The target is the sulfur carrier protein ThiS from Veillonella: MVRLLVNGNSVEIAEPISLAHWLESKGYGIKTVAVELDGTIVGPEAYEAIILSDGMQIEVVSFVGGG

The starting antibody Fv, with its heavy chain (HC) and light chain (LC) each numbered sequentially: VH: EVQLVQSGAEVKKPGESLKISCKGSGYTSGYLIIGWVRQMPGKGLEWMGLILPYFGVIEYSPSFQGQVTISADKSITTAYLQWSSLKASDTAMYYCARMLLVLGDGLESWGQGTLVTVSS VL: DIVMTQTPLSSPVTLGQPASISCRSSQSLLWNDEYNLLSWLQQRPGQPPRLLIYEASNRASGVPDRFSGSGAGTDFTLKISRVEAEDVGVYYCMQRYELPRTFGGGTKVEIK

Predicted complex (target, then binder):
């Protein structure tokens, strides 16, 4: 069980997954969002390598849907 | 409520440079997405591009890529639109707008516009 | 690019009567099987655009309930149930589905 904050809201995920996988599961395209992880801006090149874990604080800004 | 105040009208000659501004105020939280829209005299709205100042993300419409520069100051409260060499065809009203996120809260607001006139 | 087509080009309306504006997109604007990423903007004469409707049917803050949006996928409608003098202007649909964002050509609402 992974518990983290996304846009100030508590989110629970059954198992650790990559940020890329999580974004995809929510319908986001990686070129249509901007992400801040624990106060640090992260680019799309890092999304697959970042594994969502307990206590992370993520801000996701989506400025378009698909594409 | 976010308010966007644009710099004043400009009268320029072809070949001159120009930088116009869009300053935001009154926002209390969240990230700004500032879009730029052109409206040629008597015509509709055209998307020019956007900037997310906090993230440093800039996207241009293909029609405007290489034609203008979108930027923001390091305080991230003012966005800019600039030309290195104006043409008569750049005569238009230019709006900035604080654009909605994908799942928005209806808090989109538009600046008053900056009229740019380019003539000999 | 997503092409947005509005009809009619002009909609002269008697005060107090309804107006209906259509917007069609060249591809579906349905995101995540749930949200239609279409906005309606109003531009009164001499004024900047103003958001009326977002996500096809949600009224923006301060927009009177005589304005309503409907539709899904590729076909969308803005309705004004009883046109008032202050509703004169040009109405634009705008897709927020992809970049570049694109606008419809506009529909002029005027009092006849």
């Amino acid at each position: 069980m992974v518990r983290l904050l996304v846009n100030g809201n508590s989110v629970e995920i059954a198992e650790p997954i990559s940020l890329a996988h999580w974004l995809e599961s929510k319908g986001y395209g990686i070129k249509t969002v901007a992400v801040e992880l624990d106060g640090t801006i992260v680019g799309p090149e890092a999304y697959e390598a970042i594994i969502l874990s307990d206590g992370m604080q993520i801000e996701v800004v989506s400025f378009v849907g698909g594409g | 409520e976010v308010q966007l105040v644009q710099s004043g009208a400009e009268v320029k000659k072809p070949g001159e440079s120009l930088k116009i501004s869009c300053k935001g105020s009154g926002y209390t939280s969240g990230y700004l997405i500032i879009g730029w829209v052109r409206q040629m005299p008597g015509k509709g709205l055209e998307w020019m591009g956007l900037i997310l100042p906090y993230f440093g993300v800039i996207e241009y419409s293909p029609s405007f890529q290489g034609q203008v520069t979108i930027s923001a100051d390091k305080s991230i409260t003012t966005a800019y639109l600039q030309w290195s060499s104006l043409k008569a065809s750049d005569t238009a009203m230019y709006y900035c707008a604080r654009m909605l996120l994908v799942l928005g809260d209806g808090l989109e607001s538009w600046g008053q516009g900056t009229l740019v006139t380019v003539s000999s | 690019d997503i092409v947005m087509t509005q009809t009619p080009l002009s909609s002269p309306v008697t005060l107090g009567q309804p107006a209906s504006i259509s917007c069609r997109s060249s591809q579906s604007l349905l995101w995540n099987d749930e949200y239609n990423l279409l906005s309606w903007l109003q531009q009164r004469p001499g004024q900047p655009p103003r958001l009326l409707i977002y996500e096809a049917s949600n009224r923006a803050s301060g927009v009177p309930d005589r304005f309503s949006g409907s539709g899904a996928g590729t076909d969308f409608t803005l309705k004004i149930s009883r046109v008032e003098a202050e509703d004169v202007g040009v109405y634009y649909c705008m897709q927020r589905y992809e970049l570049p964002r694109t606008f419809g050509g506009g529909t002029k609402v005027e009092i006849k």

Every structure and every effect on binding here is a computational prediction, not a measurement.

## HC F55M

Before I order HC F55M, does it hurt binding relative to the starting template?

Yes, predicted binding suffers badly. HC F55, in CDR-H2, lies against target A34, V35, E36, I41 and V61, and with methionine the complex cannot be modelled reliably. This largely hydrophobic patch probably needs a flat ring more than a flexible chain.

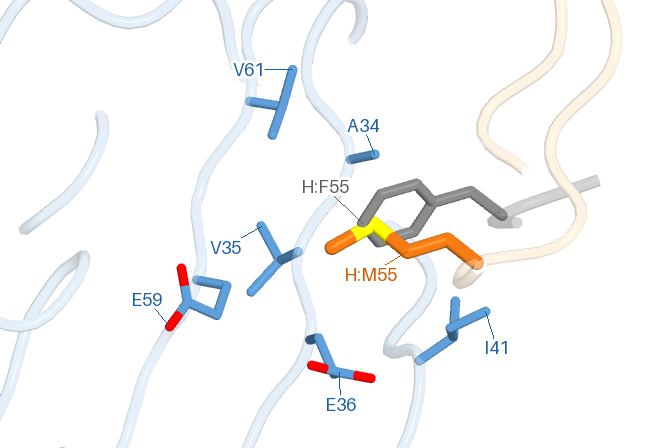
HC F55M, with the old side chain in gray, the new one in orange and target residues including A34, I41 and V61 in blue. These views use one predicted model apiece and draw its polar contacts as dashes; the text goes by what most predictions agree on, which may be fewer bonds.

## HC V57F and L101W

Would HC V57F with L101W be expected to raise or lower binding relative to the template?

Lower it, most likely by a lot. HC V57 only grazes target A34 and F63, as HC L101 does target V61 and S62. Enlarging both leaves no dependable binding mode, perhaps because at least one ring lacks room.

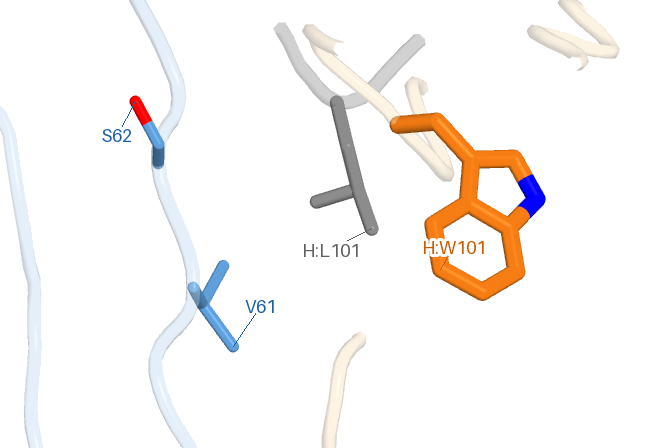
HC L101W near target V61 and S62, overlaid on the template's pose.

## HC L52S and Y54K

I'm curious: do HC L52S and Y54K hold the target more firmly than the template does?

No, far less firmly, by prediction. In the template's CDR-H2, L52 touches target F63, while Y54 hydrogen-bonds to target E36 and leans on I41. The variant has no convincing placement. Lost nonpolar surface is a plausible cause, though either replacement could be responsible.

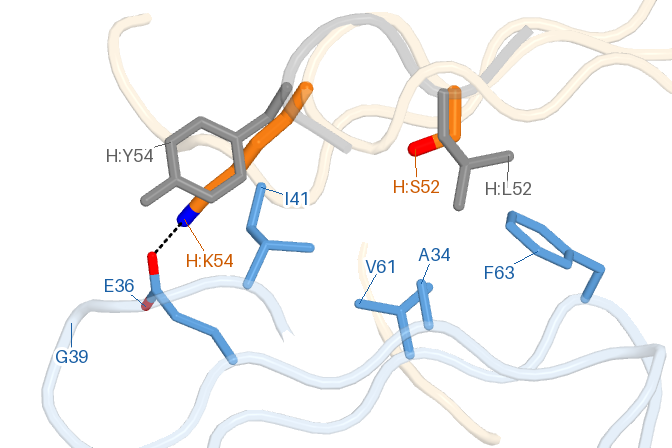
HC L52S and Y54K beside target E36, I41 and F63.

## HC V102W

Does the HC V102W variant enhance binding?

No, it reduces predicted binding. HC V102, in CDR-H3, forms a backbone hydrogen bond with target S62 and nestles along S62 to G65. With tryptophan the arrangement becomes uncertain, suggesting that the rigid indole fits poorly so close to the target's backbone.

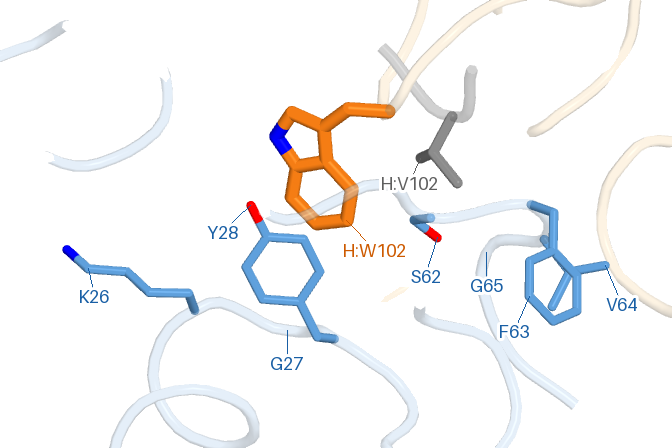
HC V102W near target Y28 and S62 to G65.

## HC Y31R and I33L

What is your best estimate: does HC Y31R with I33L strengthen, weaken or preserve binding?

It strengthens binding greatly, by this prediction, and both CDR-H1 replacements enter the template. HC Y31 hydrogen-bonds to target E36 and touches E59 and V61, whereas the arginine finds no steady partner. Leucine at HC 33 keeps the contact with target F63 but gives up V61.

Elsewhere, HC E59 now meets target F63, and LC N32 hydrogen-bonds to the backbone of target K26. The local losses do not explain the gain. The interface may settle differently, and neither replacement can be credited alone.

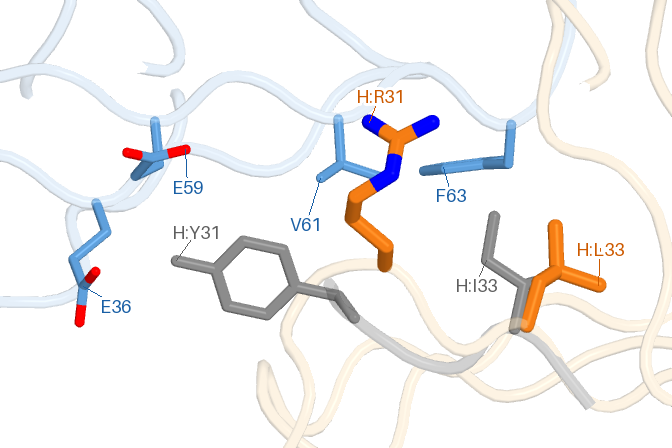
HC Y31R and I33L with target E36, E59, V61 and F63.

## HC G30R

Before HC G30R goes on the order sheet, does it hurt binding?

No, it is predicted to help, and it joins the template. The CDR-H1 glycine only brushes target V61, but arginine reaches target E36 and E59, forming a salt bridge with E36. A long, positive side chain appears well suited to this acidic pair.

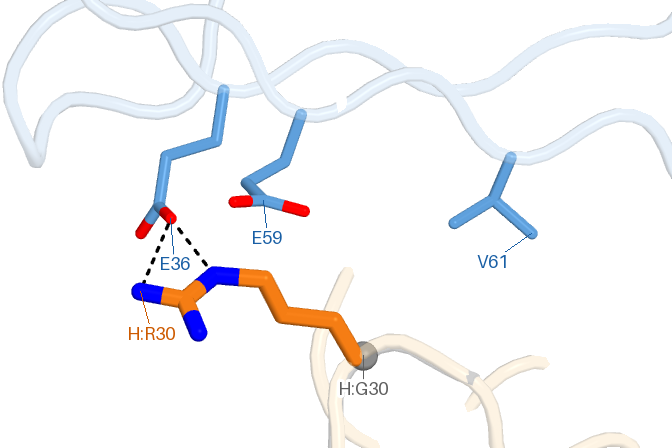
HC G30R with target E36, E59 and V61.

## HC F55S

Relative to the new template, should HC F55S raise or lower binding?

The prediction is that it lowers it sharply. The phenylalanine covers target A34, V35, I41 and V61, and the serine variant yields no trustworthy complex. A small, polar side chain presumably leaves those hydrophobic residues uncovered.

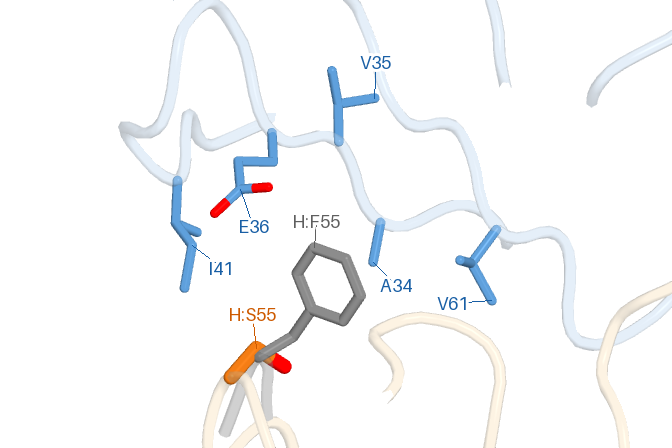
HC F55S, overlaid on the template's pose, with target A34, V35, I41 and V61.

## HC F55N

I'd appreciate your insight: does HC F55N leave the target more firmly bound?

No, much less firmly, as computed. Asparagine brings a polar amide to the same nonpolar patch, and again no reliable pose emerges. Together with methionine and serine, this suggests that both the shape and the hydrophobicity of phenylalanine matter.

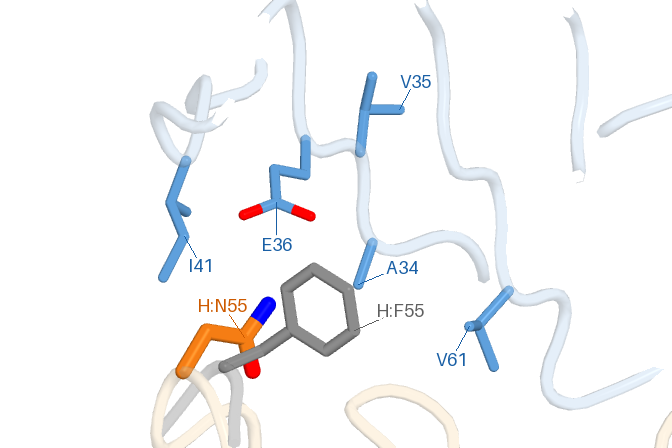
HC F55N facing target A34, V35, I41 and V61.

## HC Y54W and LC Y97S

Does combining HC Y54W with LC Y97S enhance binding?

No, predicted binding is about the same, so the template stays. Tryptophan retains the hydrogen bond to target E36 but loses the contact with I41. Serine, in CDR-L3, keeps the backbone bond to target G65 but not the one to G66. Both replacements may be tolerated, or their effects may cancel.

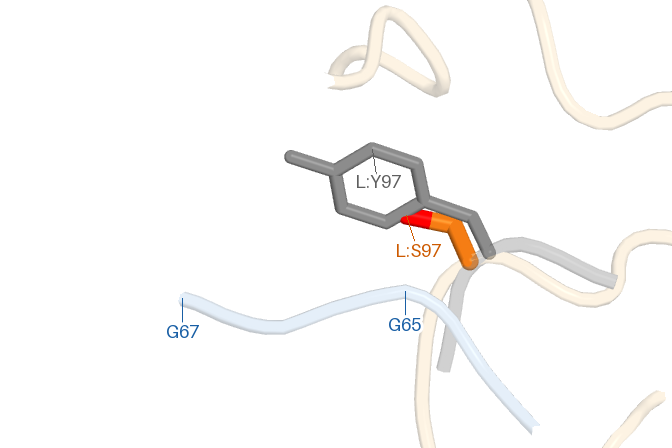
LC Y97S near target G65 and G67.

## HC Y54R

Could you estimate whether HC Y54R strengthens, weakens or preserves binding?

It weakens binding, by this prediction. Arginine makes a salt bridge with target E36, but the tyrosine's packing against E36 and I41 disappears, as does the contact between HC E59 and target F63. Charge pairing apparently does not repay the loss of the ring.

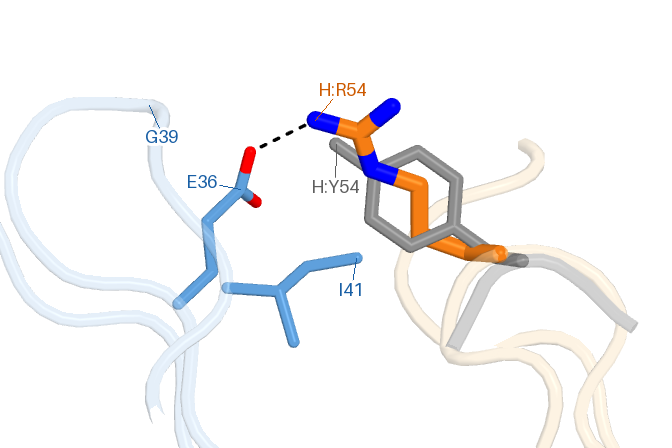
HC Y54R with target E36, G39 and I41.

## HC R30K

If I order HC R30K, does binding suffer?

No, it is predicted to be essentially neutral, and the template keeps arginine. Lysine preserves the salt bridge with target E36 and the contact with target E59. What counts here seems to be a positive charge with enough reach.

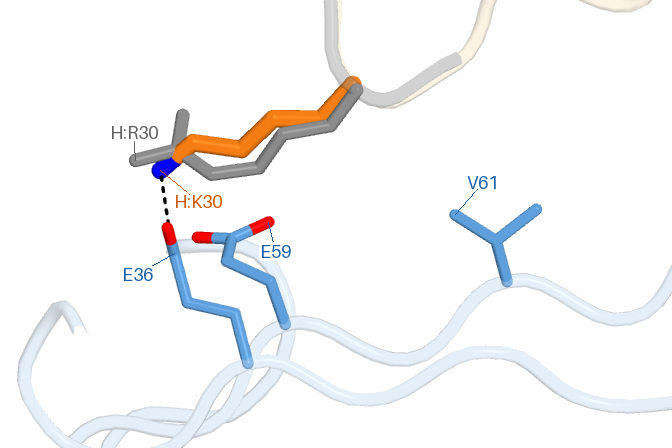
HC R30K beside target E36, E59 and V61.

## HC V102M

Would HC V102M be expected to raise or lower binding against the template?

Raise it, most likely, and it is carried forward. In this template, valine touches target S62 and V64. Methionine keeps those contacts and the backbone bond to S62, while adding target F63 and G65. Its slender, flexible chain can probably follow this stretch in a way that tryptophan cannot.

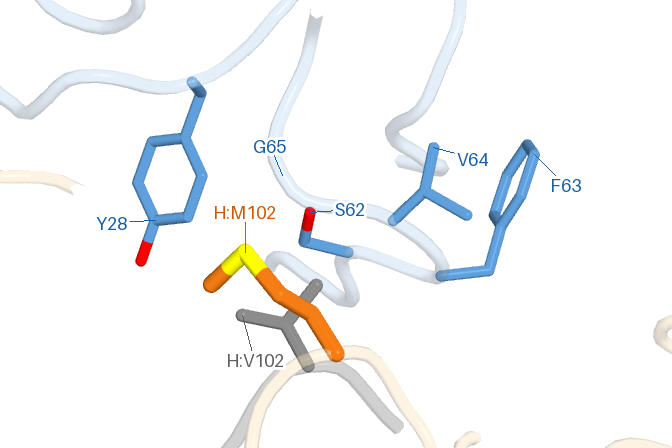
HC V102M with target Y28 and S62 to G65.

## LC R96L

I wonder, does LC R96L hold the target more firmly than the updated template does?

No, far less firmly, according to the prediction. Leucine keeps this CDR-L3 position's backbone bond to target G65, and LC L37 gains a contact with that glycine. However, neighbouring LC Y97 loses its backbone bonds to target G65 and G66. The arginine may help shape the loop for pairing with the target's tail.

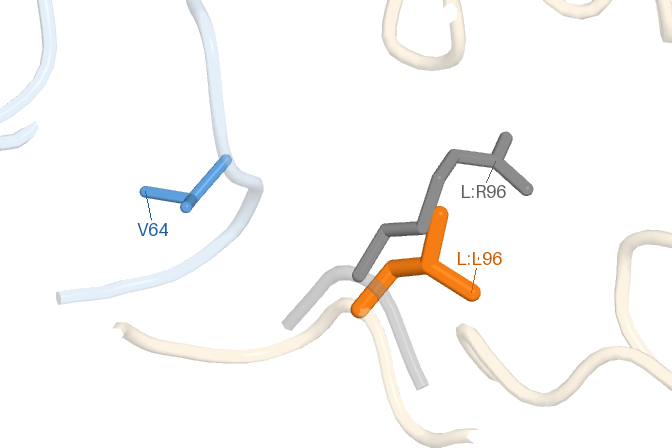
LC R96L near target V64.

## LC Y97V

Does the LC Y97V variant improve on the template's binding?

No, modelled binding falls. The tyrosine's backbone bonds to target G65 and G66 give way to a glancing contact with V64. HC L101 picks up target F63, and HC L103 and LC W31 pick up target G66. Meanwhile HC L33 loses target F63, HC Y54 loses target I41, and HC M102 loses its bond to target S62.

Since serine here retains the G65 bond, albeit alongside HC Y54W, the trouble may be valine's branching next to the backbone.

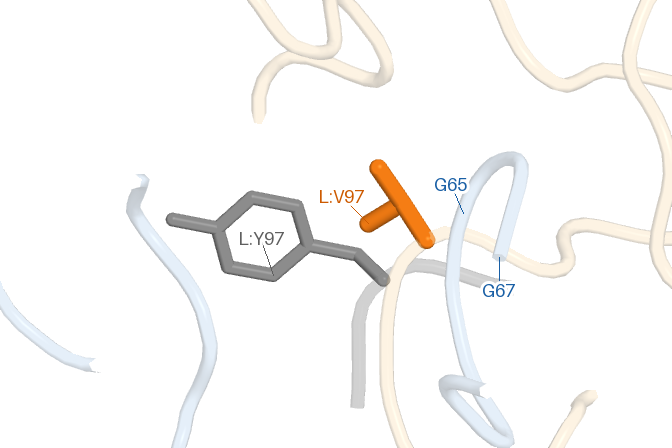
LC Y97V near target G65 and G67.

## HC L52R and Y54F

By your best estimate, does HC L52R with Y54F strengthen, weaken or preserve binding?

It weakens predicted binding severely, leaving no well-defined complex. Arginine puts a charge where leucine meets target F63, and phenylalanine lacks the hydroxyl for bonding to target E36. Either could be costly, and this variant cannot separate them.

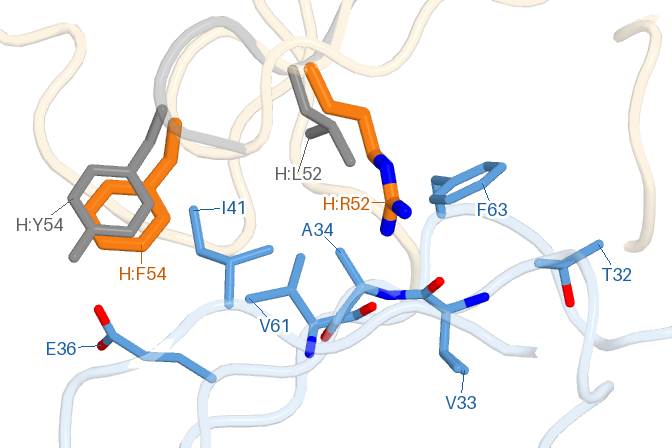
HC L52R and Y54F, overlaid on the template's pose, with target E36, I41 and F63.

## HC L33Y

Before I add HC L33Y to an order, does it harm binding?

Yes, computed binding suffers greatly. Leucine rests against target F63, and with tyrosine the antibody cannot be placed with confidence. The space around F63, shared with other binder side chains, is probably too tight for a larger, more polar residue.

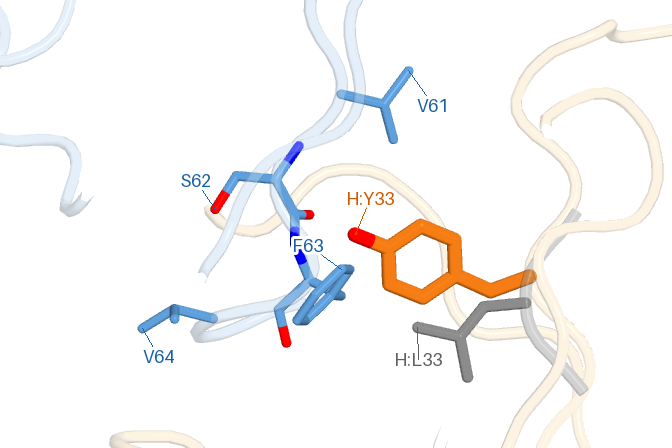
HC L33Y beside target V61 to V64.

## HC Y54D

Compared with the template, is HC Y54D likely to raise or lower binding?

It is expected to lower it steeply, and no credible pose remains. Aspartate removes the ring that lies on target E36 and I41, and swaps a hydrogen-bond donor for a negative charge that probably repels E36. That would fit the milder loss with arginine.

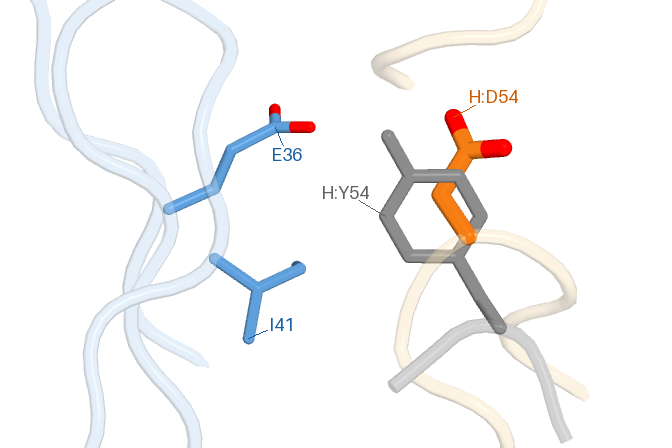
HC Y54D facing target E36 and I41.

## HC M102F and LC R96I

I'm curious whether HC M102F with LC R96I binds more firmly than the template. Does it?

No, less firmly, by prediction. Both positions keep their backbone bonds, to target S62 and G65 respectively. Phenylalanine still touches target S62, V64 and G65 but misses F63. That lost contact may contribute, as may removal of the LC arginine, but neither effect is isolated.

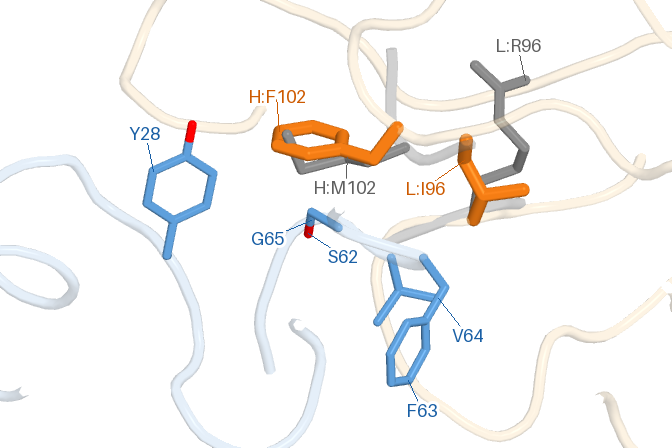
HC M102F and LC R96I with target Y28 and S62 to G65.

## The design and its target

Which design comes out best?

The template carrying HC G30R, Y31R, I33L and V102M has a confidently modelled interface and is predicted to bind far better than the start.

Its sequence: VH: EVQLVQSGAEVKKPGESLKISCKGSGYTSRRLLIGWVRQMPGKGLEWMGLILPYFGVIEYSPSFQGQVTISADKSITTAYLQWSSLKASDTAMYYCARMLLMLGDGLESWGQGTLVTVSS VL: DIVMTQTPLSSPVTLGQPASISCRSSQSLLWNDEYNLLSWLQQRPGQPPRLLIYEASNRASGVPDRFSGSGAGTDFTLKISRVEAEDVGVYYCMQRYELPRTFGGGTKVEIK

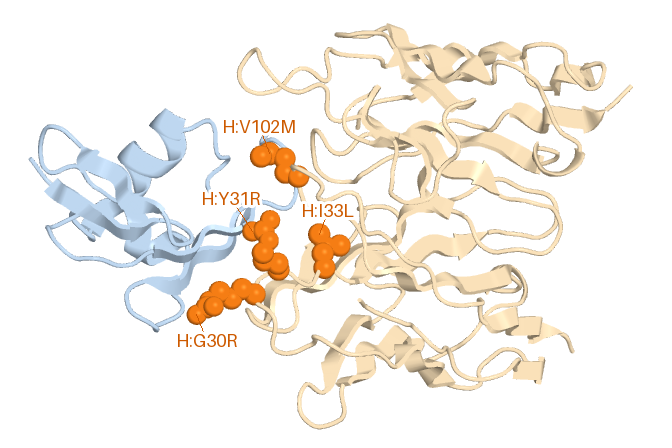
The whole complex, with the target in pale blue, the binder in pale orange and the side chains that differ from the start as orange spheres.

What does ThiS want from a binder?

The predictions favor close hydrophobic cover of its strands and of the adjoining F63. That means phenylalanine at HC 55 over target A34, V35, I41 and V61, and aliphatic side chains at HC 33, 50, 52 and 57 around target F63. For target E36, they favor arginine or lysine at HC 30 and an aromatic hydrogen-bond donor at HC 54. HC R31 and L33 are supported as a pair.

Along the target's C-terminal stretch, they favor backbone hydrogen bonds, from a flexible methionine at HC 102 to target S62 and from LC R96 and Y97 to the glycine tail. LC W31, L99 and R101 also contact this region, though no variant tests them.

They disfavor giving up the ring at HC 54 or 55, placing an acid beside target E36, crowding HC 33 or 102 with large aromatics, and putting leucine at LC 96 or valine at LC 97, where side chains seem to matter even though the backbone makes the bonds.